Side-chain changes in an antibody Fv directed at an MmcQ/YjbR family protein

The site considered here, on an MmcQ/YjbR family DNA-binding protein from Microbacteriaceae, is a largely helical surface where acidic side chains lie among leucines and arginines. Carboxylates are costly to remove from water, so a binder must cover the nonpolar surface without leaving the neighbouring charges unpartnered. All structures and binding effects described here are predicted by computation, and none is measured.

The target sequence is: MTQPSFALNSYEGLDACLLSYGRAEASYPFGPGARVYKVVGKMFALIGEPEREDETLSLTLKGPVLQNELLVRDFAAIRPGYHMNKQHWITITIDGSVADSLLEELIAESYELVFRPLPRAVRDAHES

The starting antibody Fv is: VH: QVQLQESGPGLVKPSQTLSLTCSFSGFSLSLDKYSVGWIRQPSGKGLEWLAYIRWFGSTEYNPSLKSRLTISKDTSKNQVSLKITSVTAADTAVYFCARVRLLIFDYWGQGTLVTVSS VL: DIQMTQSTSSLSASVGDRVTITCRASQRIGNALAWYQQKPGKAVKLLIYYTNRLQSGVPSRFSGSGSGTDYTLTISSLQQEDFATYFCQQGYNYVLTFGQGTKLEIK

Folding the sequences together gives this model.
Amino acid sequence: MTQPSFALNSYEGLDACLLSYGRAEASYPFGPGARVYKVVGKMFALIGEPEREDETLSLTLKGPVLQNELLVRDFAAIRPGYHMNKQHWITITIDGSVADSLLEELIAESYELVFRPLPRAVRDAHES
Amino acid sequence: QVQLQESGPGLVKPSQTLSLTCSFSGFSLSLDKYSVGWIRQPSGKGLEWLAYIRWFGSTEYNPSLKSRLTISKDTSKNQVSLKITSVTAADTAVYFCARVRLLIFDYWGQGTLVTVSS
Amino acid sequence: DIQMTQSTSSLSASVGDRVTITCRASQRIGNALAWYQQKPGKAVKLLIYYTNRLQSGVPSRFSGSGSGTDYTLTISSLQQEDFATYFCQQGYNYVLTFGQGTKLEIK
């Protein structure tokens, strides 16, 4: 099945895409400004909401260490994750410079990196 | 050193199923988190992307061919397979497998020719 | 689908020449553009990714540029081994598409 098409260089599109993943839940455990997405209590994404009009939103995701190193090197909009393990997490400025299809690939990987290691009983208990 | 090699039947009759296998070394799908994909090239023509499969099993297909394609993986054997059902002469091509990262094919096999003929 | 057009199917040049190969996308592709080299009997080789990033092991005489819909591959001083067909590829959308190819023939 092809992934749904989302306008991922936008808040609404990112939120809809992230919530489309199985058992995904959003909350504000750090207070306003950081919307956290979890699967079975484990974070797989975070949207950094702008505080000022001249700021743009950001997306923080888990990724493979080597891929993260290449992304940070090759994209000005991508940097090591703020307040996260810098080898395993990246923060992406959502300014249009990272294409929607690449964002979708990175989101899918982040979800799988968090969900796949969960015990089989936990994974198999998911809703449809 | 990353290497990929295609194997296939060489000759397939119309309406049959074409089965291809990509065997690779120098990386692991599960440990290194790569995808593997298939591209074909009919004689004297350009390259056409067919499918790729991600290390976690999710797949993407060229929509024009999706109804006839199945891609699968065997992580323990370092293999990725492609099946194309109901083949016609239009499926005659050189078939390549390639490693995928960030929607780019960074290492390719040498290709294998498949001819669909009566 | 995003169509990738290489308007020149064949190009002739001499060793030492500066050669430019062009690629046009049917819509803006956010610099998500790669270049590949194909030689007969050899595996296809990635040269350039994300418009202007040189793949490891590729000679520095190869470079890429462009933005929006128009992209180029440049070989600054053509060598005998550069005889090949060159393809562009967009990675902006999931339906990954290639240009038709430009065959570079050395005089």
């Amino acid at each position: 099945m092809t992934q749904p098409s989302f306008a991922l260089n936008s808040y609404e599109g990112l939120d809809a895409c992230l919530l489309s993943y199985g058992r995904a839940e959003a909350s504000y455990p750090f207070g306003p400004g950081a919307r956290v997405y979890k699967v079975v209590g484990k974070m797989f994404a975070l949207i950094g909401e702008p505080e000022r009009e001249d700021e743009t939103l950001s997306l923080t995701l888990k990724g493979p260490v080597l891929q993260n190193e290449l992304l940070v090197r090759d994209f000005a909009a991508i940097r090591p994750g703020y307040h996260m393990n810098k080898q395993h997490w990246i923060t992406i400025t959502i300014d249009g410079s990272v294409a929607d299809s690449l964002l979708e690939e990175l989101i899918a990987e982040s979800y799988e990196l968090v969900f796949r290691p969960l015990p089989r009983a936990v994974r198999d208990a998911h809703e449809s | 050193q990353v290497q990929l090699q295609e194997s296939g039947p060489g000759l397939v009759k119309p309406s049959q199923t074409l089965s291809l296998t990509c065997s690779f070394s120098g990386f692991s799908l599960s440990l290194d988190k790569y995808s593997v994909g298939w591209i074909r090239q009919p004689s004297g023509k350009g390259l056409e992307w067919l499918a790729y499969i991600r290390w976690f099993g999710s797949t993407e297909y060229n929509p024009s061919l999706k109804s006839r394609l199945t891609i699968s993986k065997d992580t323990s054997k370092n293999q990725v397979s492609l099946k194309i059902t109901s083949v016609t002469a239009a499926d005659t091509a050189v078939y390549f497998c390639a490693r995928v990262r960030l929607l780019i094919f960074d290492y390719w096999g040498q290709g294998t020719l498949v001819t669909v003929s009566s | 689908d995003i169509q990738m057009t290489q308007s020149t199917s064949s190009l002739s040049a001499s060793v030492g020449d500066r050669v430019t190969i062009t690629c046009r996308a049917s819509q803006r592709i956010g610099n998500a553009l790669a270049w590949y080299q194909q030689k007969p009997g050899k595996a296809v080789k990635l040269l350039i990714y994300y418009t202007n990033r040189l793949q490891s092991g590729v000679p520095s005489r190869f470079s890429g540029s462009g933005s929006g819909t128009d992209y180029t591959l440049t070989i600054s001083s053509l060598q005998q081994e550069d005889f090949a067909t060159y393809f562009c590829q967009q990675g902006y959308n999931y339906v990954l598409t290639f240009g038709q190819g430009t065959k570079l023939e050395i005089k």

Residues are numbered sequentially along each chain, not by an antibody scheme. Each candidate is made from, and compared with, the working design, meaning the best one so far.

The first candidate combines heavy L102I/light Y92L, and its predicted affinity comes out far behind that of the starting design. Heavy Leu102, in CDR-H3, rests against target Gln67, Leu71 and Leu102, while light Tyr92, in CDR-L3, covers target Ala99 and hydrogen-bonds through its backbone to Ser101. The variant cannot be placed reliably on the target. Branching nearer the backbone or losing the ring could each spoil the fit, and neither change is kept.

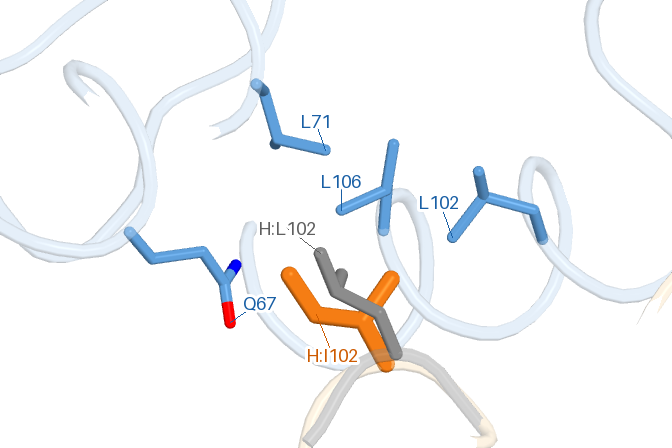
Heavy L102I beside target Gln67, Leu71, Leu102 and Leu106, with the old side chain in gray, the new in orange and target residues in blue. In every panel, a dashed line is a polar contact in that particular model; the description keeps to bonds found in a majority of the models.

The heavy R54Y variant is expected to bind the target far worse. Heavy Arg54, in CDR-H2, forms a salt bridge with target Glu105, which a neutral tyrosine cannot do. No dependable complex emerges, but the loss of the counter-charge is a plausible cause, and arginine stays.

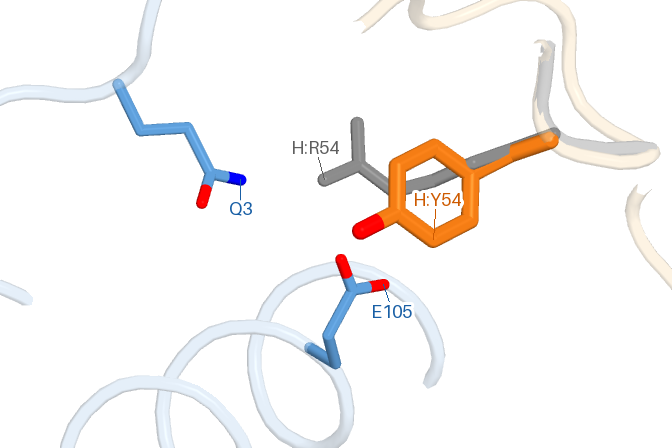
Heavy R54Y laid onto the working design's pose, with target Gln3 and Glu105.

What light Y94S does, in the model, is reduce binding. Light Tyr94, in CDR-L3, lies against target Glu104 and Glu105. The serine's contacts are uncertain, though it is probably too short to cover the same surface. The change is dropped.

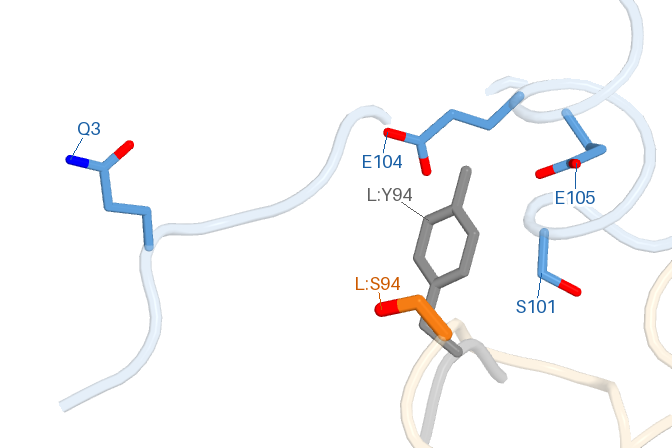
Light Y94S with target Gln3, Ser101, Glu104 and Glu105.

For heavy L103S/light Y50W, the computed verdict is a greatly impaired binder. Heavy Leu103, in CDR-H3, sits against target Ser101 and Glu105, and light Tyr50, in CDR-L2, meets target Phe75 and hydrogen-bonds to the backbone of Ser97. Serine removes nonpolar bulk, while tryptophan trades a hydroxyl for a larger ring system. The binding geometry is unresolved and the effects cannot be separated, so the pair is set aside.

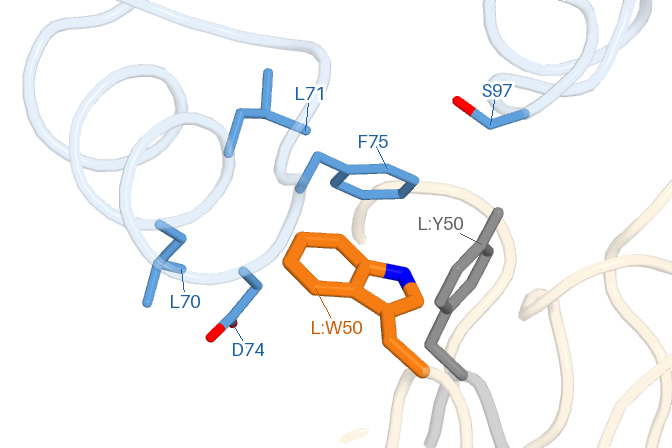
Light Y50W with target Leu70, Leu71, Asp74, Phe75 and Ser97.

It would seem that light Y49N/Y92T leaves predicted affinity much lower. Light Tyr49, a framework residue, hydrogen-bonds to target Arg73 and Asp74 and leans on the latter. The variant, which has no trustworthy bound structure, gives up both this ring and the one over target Ala99. Both candidates that replace light Tyr92 fare badly, which suggests that its ring matters, although each carries another change.

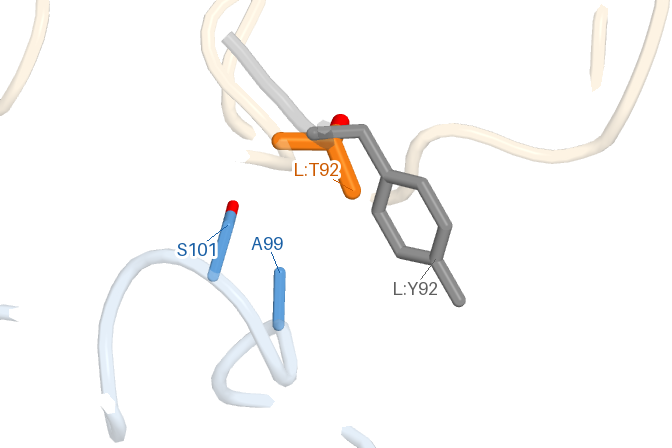
Light Y92T laid onto the working design's pose, with target Ala99 and Ser101.

The modelled affinity of heavy F56R comes out far behind that of the working design. Heavy Phe56, in CDR-H2, lies across target Ala108, Glu109 and Glu112, with its backbone hydrogen-bonded to Arg116. Arginine might appear to suit the glutamates, yet no convincing pose results. The position may need a flat nonpolar face against the helix, and target Arg116 may repel an added positive charge.

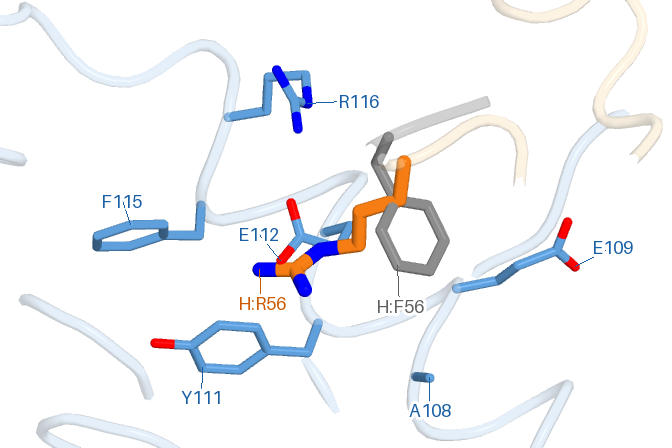
Heavy F56R laid onto the working design's pose, with target Ala108, Glu109, Tyr111, Glu112, Phe115 and Arg116.

The heavy W55D/L102Y variant is predicted to bind worse. Heavy Trp55, in CDR-H2, hydrogen-bonds to target Glu109 and presses against Glu112 and Leu113. Aspartate would put a negative charge among those acids, and tyrosine might crowd the leucine's place beside target Leu71. Both readings are conjecture, since the new contacts are undetermined.

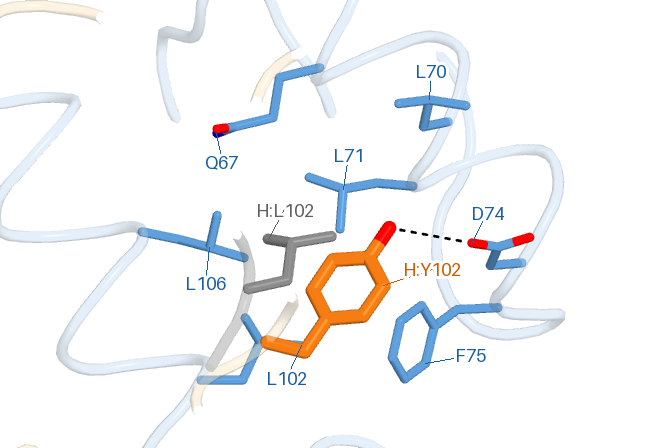
Heavy L102Y with target Gln67, Leu70, Leu71, Asp74, Phe75, Leu102 and Leu106.

What heavy W55E/L103T does is sharply reduce predicted binding. An acid again replaces the indole near target Glu109 and Glu112, and a smaller, more polar threonine replaces the leucine against target Ser101 and Glu105. Repulsion and lost packing are both plausible, with no reliable structure to distinguish them. The starting sequence remains the working design.

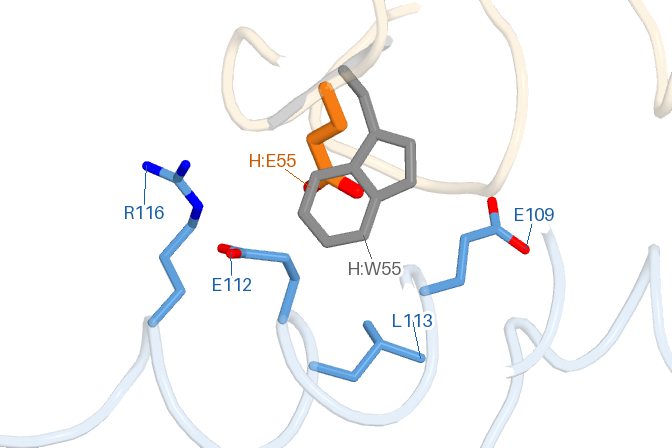
Heavy W55E laid onto the working design's pose, with target Glu109, Glu112, Leu113 and Arg116.

For light Y49I, the computed verdict is an improved binder. The tyrosine's hydrogen bonds to target Arg73 and Asp74 disappear, and isoleucine only grazes Asp74. These contacts do not explain the gain, though hydrogen bonds that compete with water often contribute little. The change enters the working design.

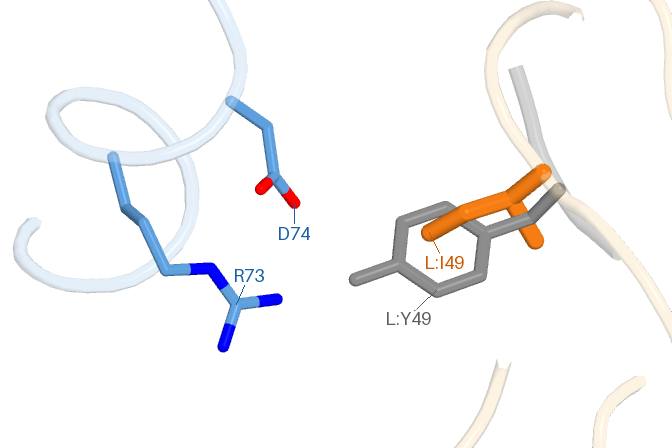
Light Y49I with target Arg73 and Asp74.

It would seem that heavy S30E leaves modelled affinity higher. Heavy Ser30, in CDR-H1, has no lasting contact with the target, whereas the longer glutamate forms a salt bridge with target Arg116. Heavy Phe56 also gains packing against that arginine, while heavy Trp55 loses packing against target Glu109. The new charge pair is the likeliest source of the gain, and the change is carried forward.

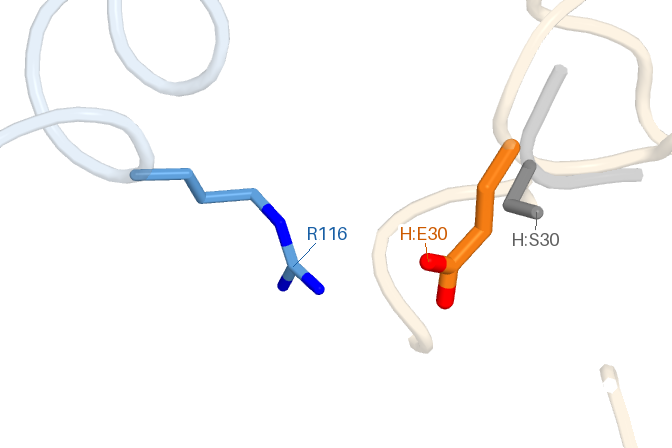
Heavy S30E with target Arg116.

Set against this working design, the predicted affinity of heavy W55H/F56H comes out far behind. Together the original rings cover target Ala108, Glu109, Glu112, Leu113 and Arg116, and the histidine variant finds no well-defined position. Histidine is aromatic but smaller and more polar, which suggests that this patch needs a broad nonpolar surface from at least one of the pair. Both original residues stay.

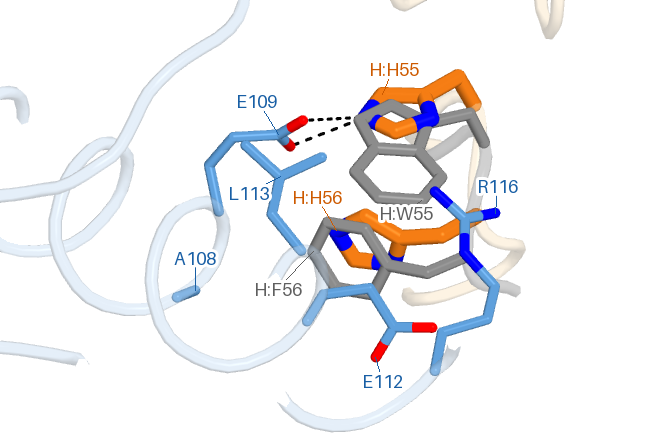
Heavy W55H/F56H with target Ala108, Glu109, Glu112, Leu113 and Arg116.

The light Y50W/Y94Q variant is expected to bind better. In the current working design, light Tyr50 lies against target Asp74 and Phe75, and tryptophan does the same. Light Tyr94 by now rests only on target Glu104, whereas glutamine contacts Ser101 and hydrogen-bonds to its backbone and to Glu104 and Glu105. Either the amide's fit or the larger indole could be responsible, and both changes are kept. Since light Trp50 is acceptable here, heavy L103S becomes the likelier cause of the earlier loss, although the backgrounds differ.

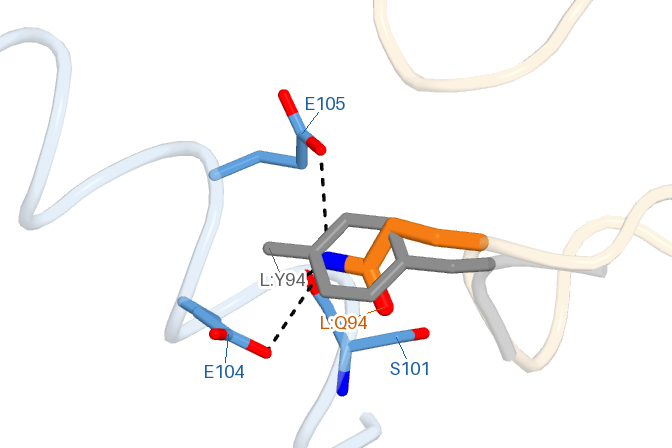
Light Y94Q with target Ser101, Glu104 and Glu105.

What light G91S/N93S does is boost predicted binding. Within CDR-L3, light Gly91 at this stage scarcely reaches target Ser101, and light Asn93 hydrogen-bonds to it through the backbone. Afterwards the roles are exchanged, with light Ser91 making the backbone bond and light Ser93 only brushing the target. The exchange alone does not explain the gain, which may reflect a better-seated loop. Both changes are adopted.

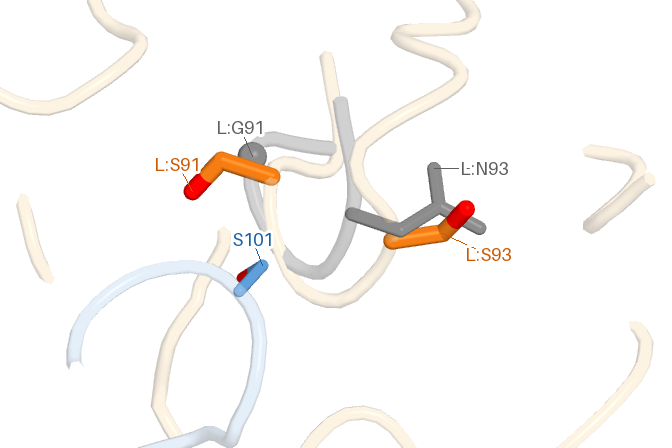
Light G91S/N93S with target Ser101.

For heavy R101K/light Q94L, the computed verdict is a roughly equivalent binder. In CDR-H3, lysine preserves the arginine's hydrogen bond and packing with target Gln67. Light Leu94 gives up the glutamine's hydrogen bonds to target Ser101 and Glu105, but fits against both residues and Glu104. Unless the changes offset one another, a medium-sized side chain may matter more here than hydrogen bonding. The working design is unchanged.

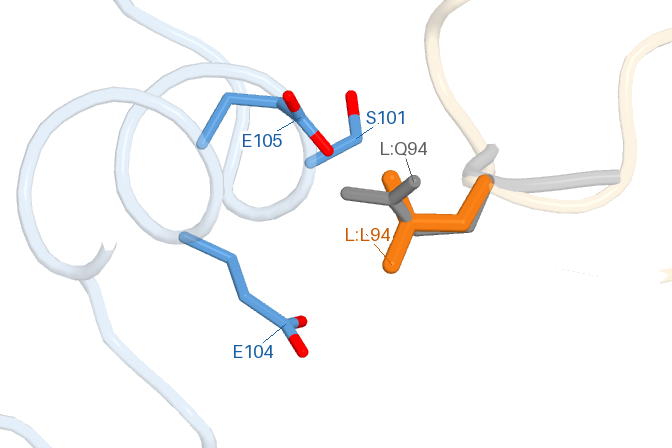
Light Q94L with target Ser101, Glu104 and Glu105.

It would seem that heavy R54Y, made in the present background, again leaves predicted affinity much lower. The salt bridge to target Glu105 is forfeited, and no credible pose is obtained. Gains elsewhere apparently cannot make up for this arginine, which is retained.

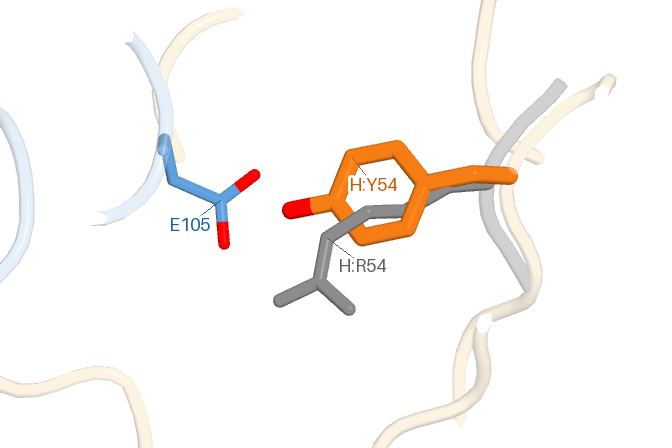
Heavy R54Y laid onto the working design's pose, with target Glu105.

The modelled affinity of heavy Y52R/light R53H comes out about even with that of the working design. At heavy position 52, in CDR-H2, a hydrogen bond to target Glu105 becomes a salt bridge. At light position 53, in CDR-L2, histidine still touches target Asp74 but loses the arginine's salt bridge to it. The effects may cancel, or both may be small, and neither change is adopted.

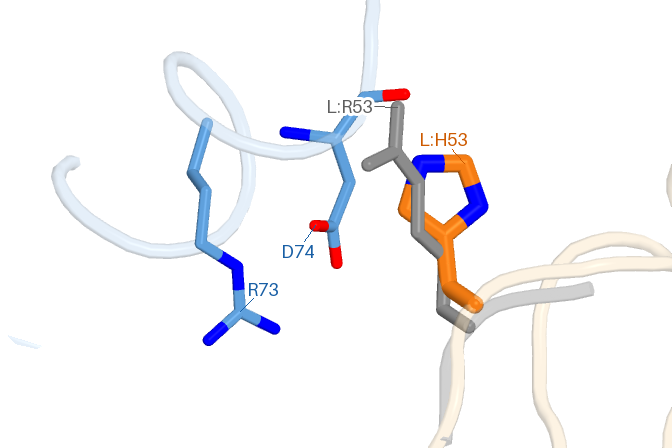
Light R53H with target Arg73 and Asp74.

The best design overall carries heavy S30E and light Y49I/Y50W/G91S/N93S/Y94Q, and is predicted to bind far better than the starting design, with a confidently modelled interface.

Its sequence is: VH: QVQLQESGPGLVKPSQTLSLTCSFSGFSLELDKYSVGWIRQPSGKGLEWLAYIRWFGSTEYNPSLKSRLTISKDTSKNQVSLKITSVTAADTAVYFCARVRLLIFDYWGQGTLVTVSS VL: DIQMTQSTSSLSASVGDRVTITCRASQRIGNALAWYQQKPGKAVKLLIIWTNRLQSGVPSRFSGSGSGTDYTLTISSLQQEDFATYFCQQSYSQVLTFGQGTKLEIK

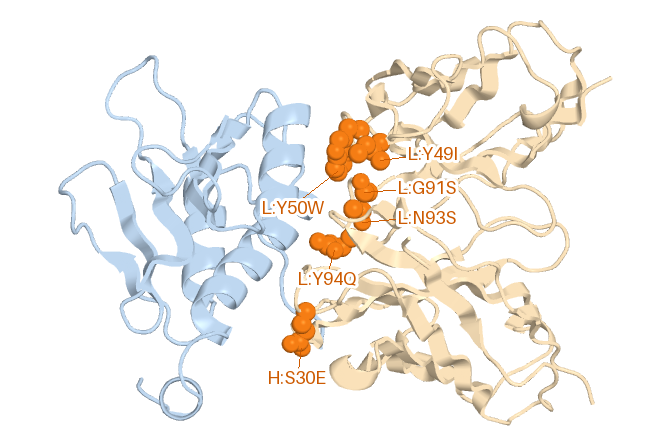
The whole final complex, with the target in pale blue, the binder in pale orange and the side chains that differ from the start as orange spheres.

The predictions favor a binder that pairs target Glu105 with a positive charge and covers the adjoining helical surface with large rings. Heavy Arg54 and Phe56 have the clearest support, because replacing either alone is very costly. Paired changes also point, less directly, to keeping tryptophan at heavy 55, leucines at heavy 102 and 103, and tyrosine at light 92. Glutamate is favored at heavy 30, near target Arg116, although its salt bridge is not among the final model's steady contacts. Either arginine or lysine appears to serve at heavy 101, against target Gln67.

On the light chain, the predictions favor isoleucine at 49, tryptophan at 50 together with a medium-sized residue such as glutamine at 94, and serines at 91 and 93, in a loop whose backbone engages target Ser101. They argue against tyrosine at heavy 54, arginine at heavy 56 and serine at light 94. More tentatively, they also argue against acids at heavy 55, histidines in place of both CDR-H2 rings at 55 and 56, and small polar residues at heavy 103.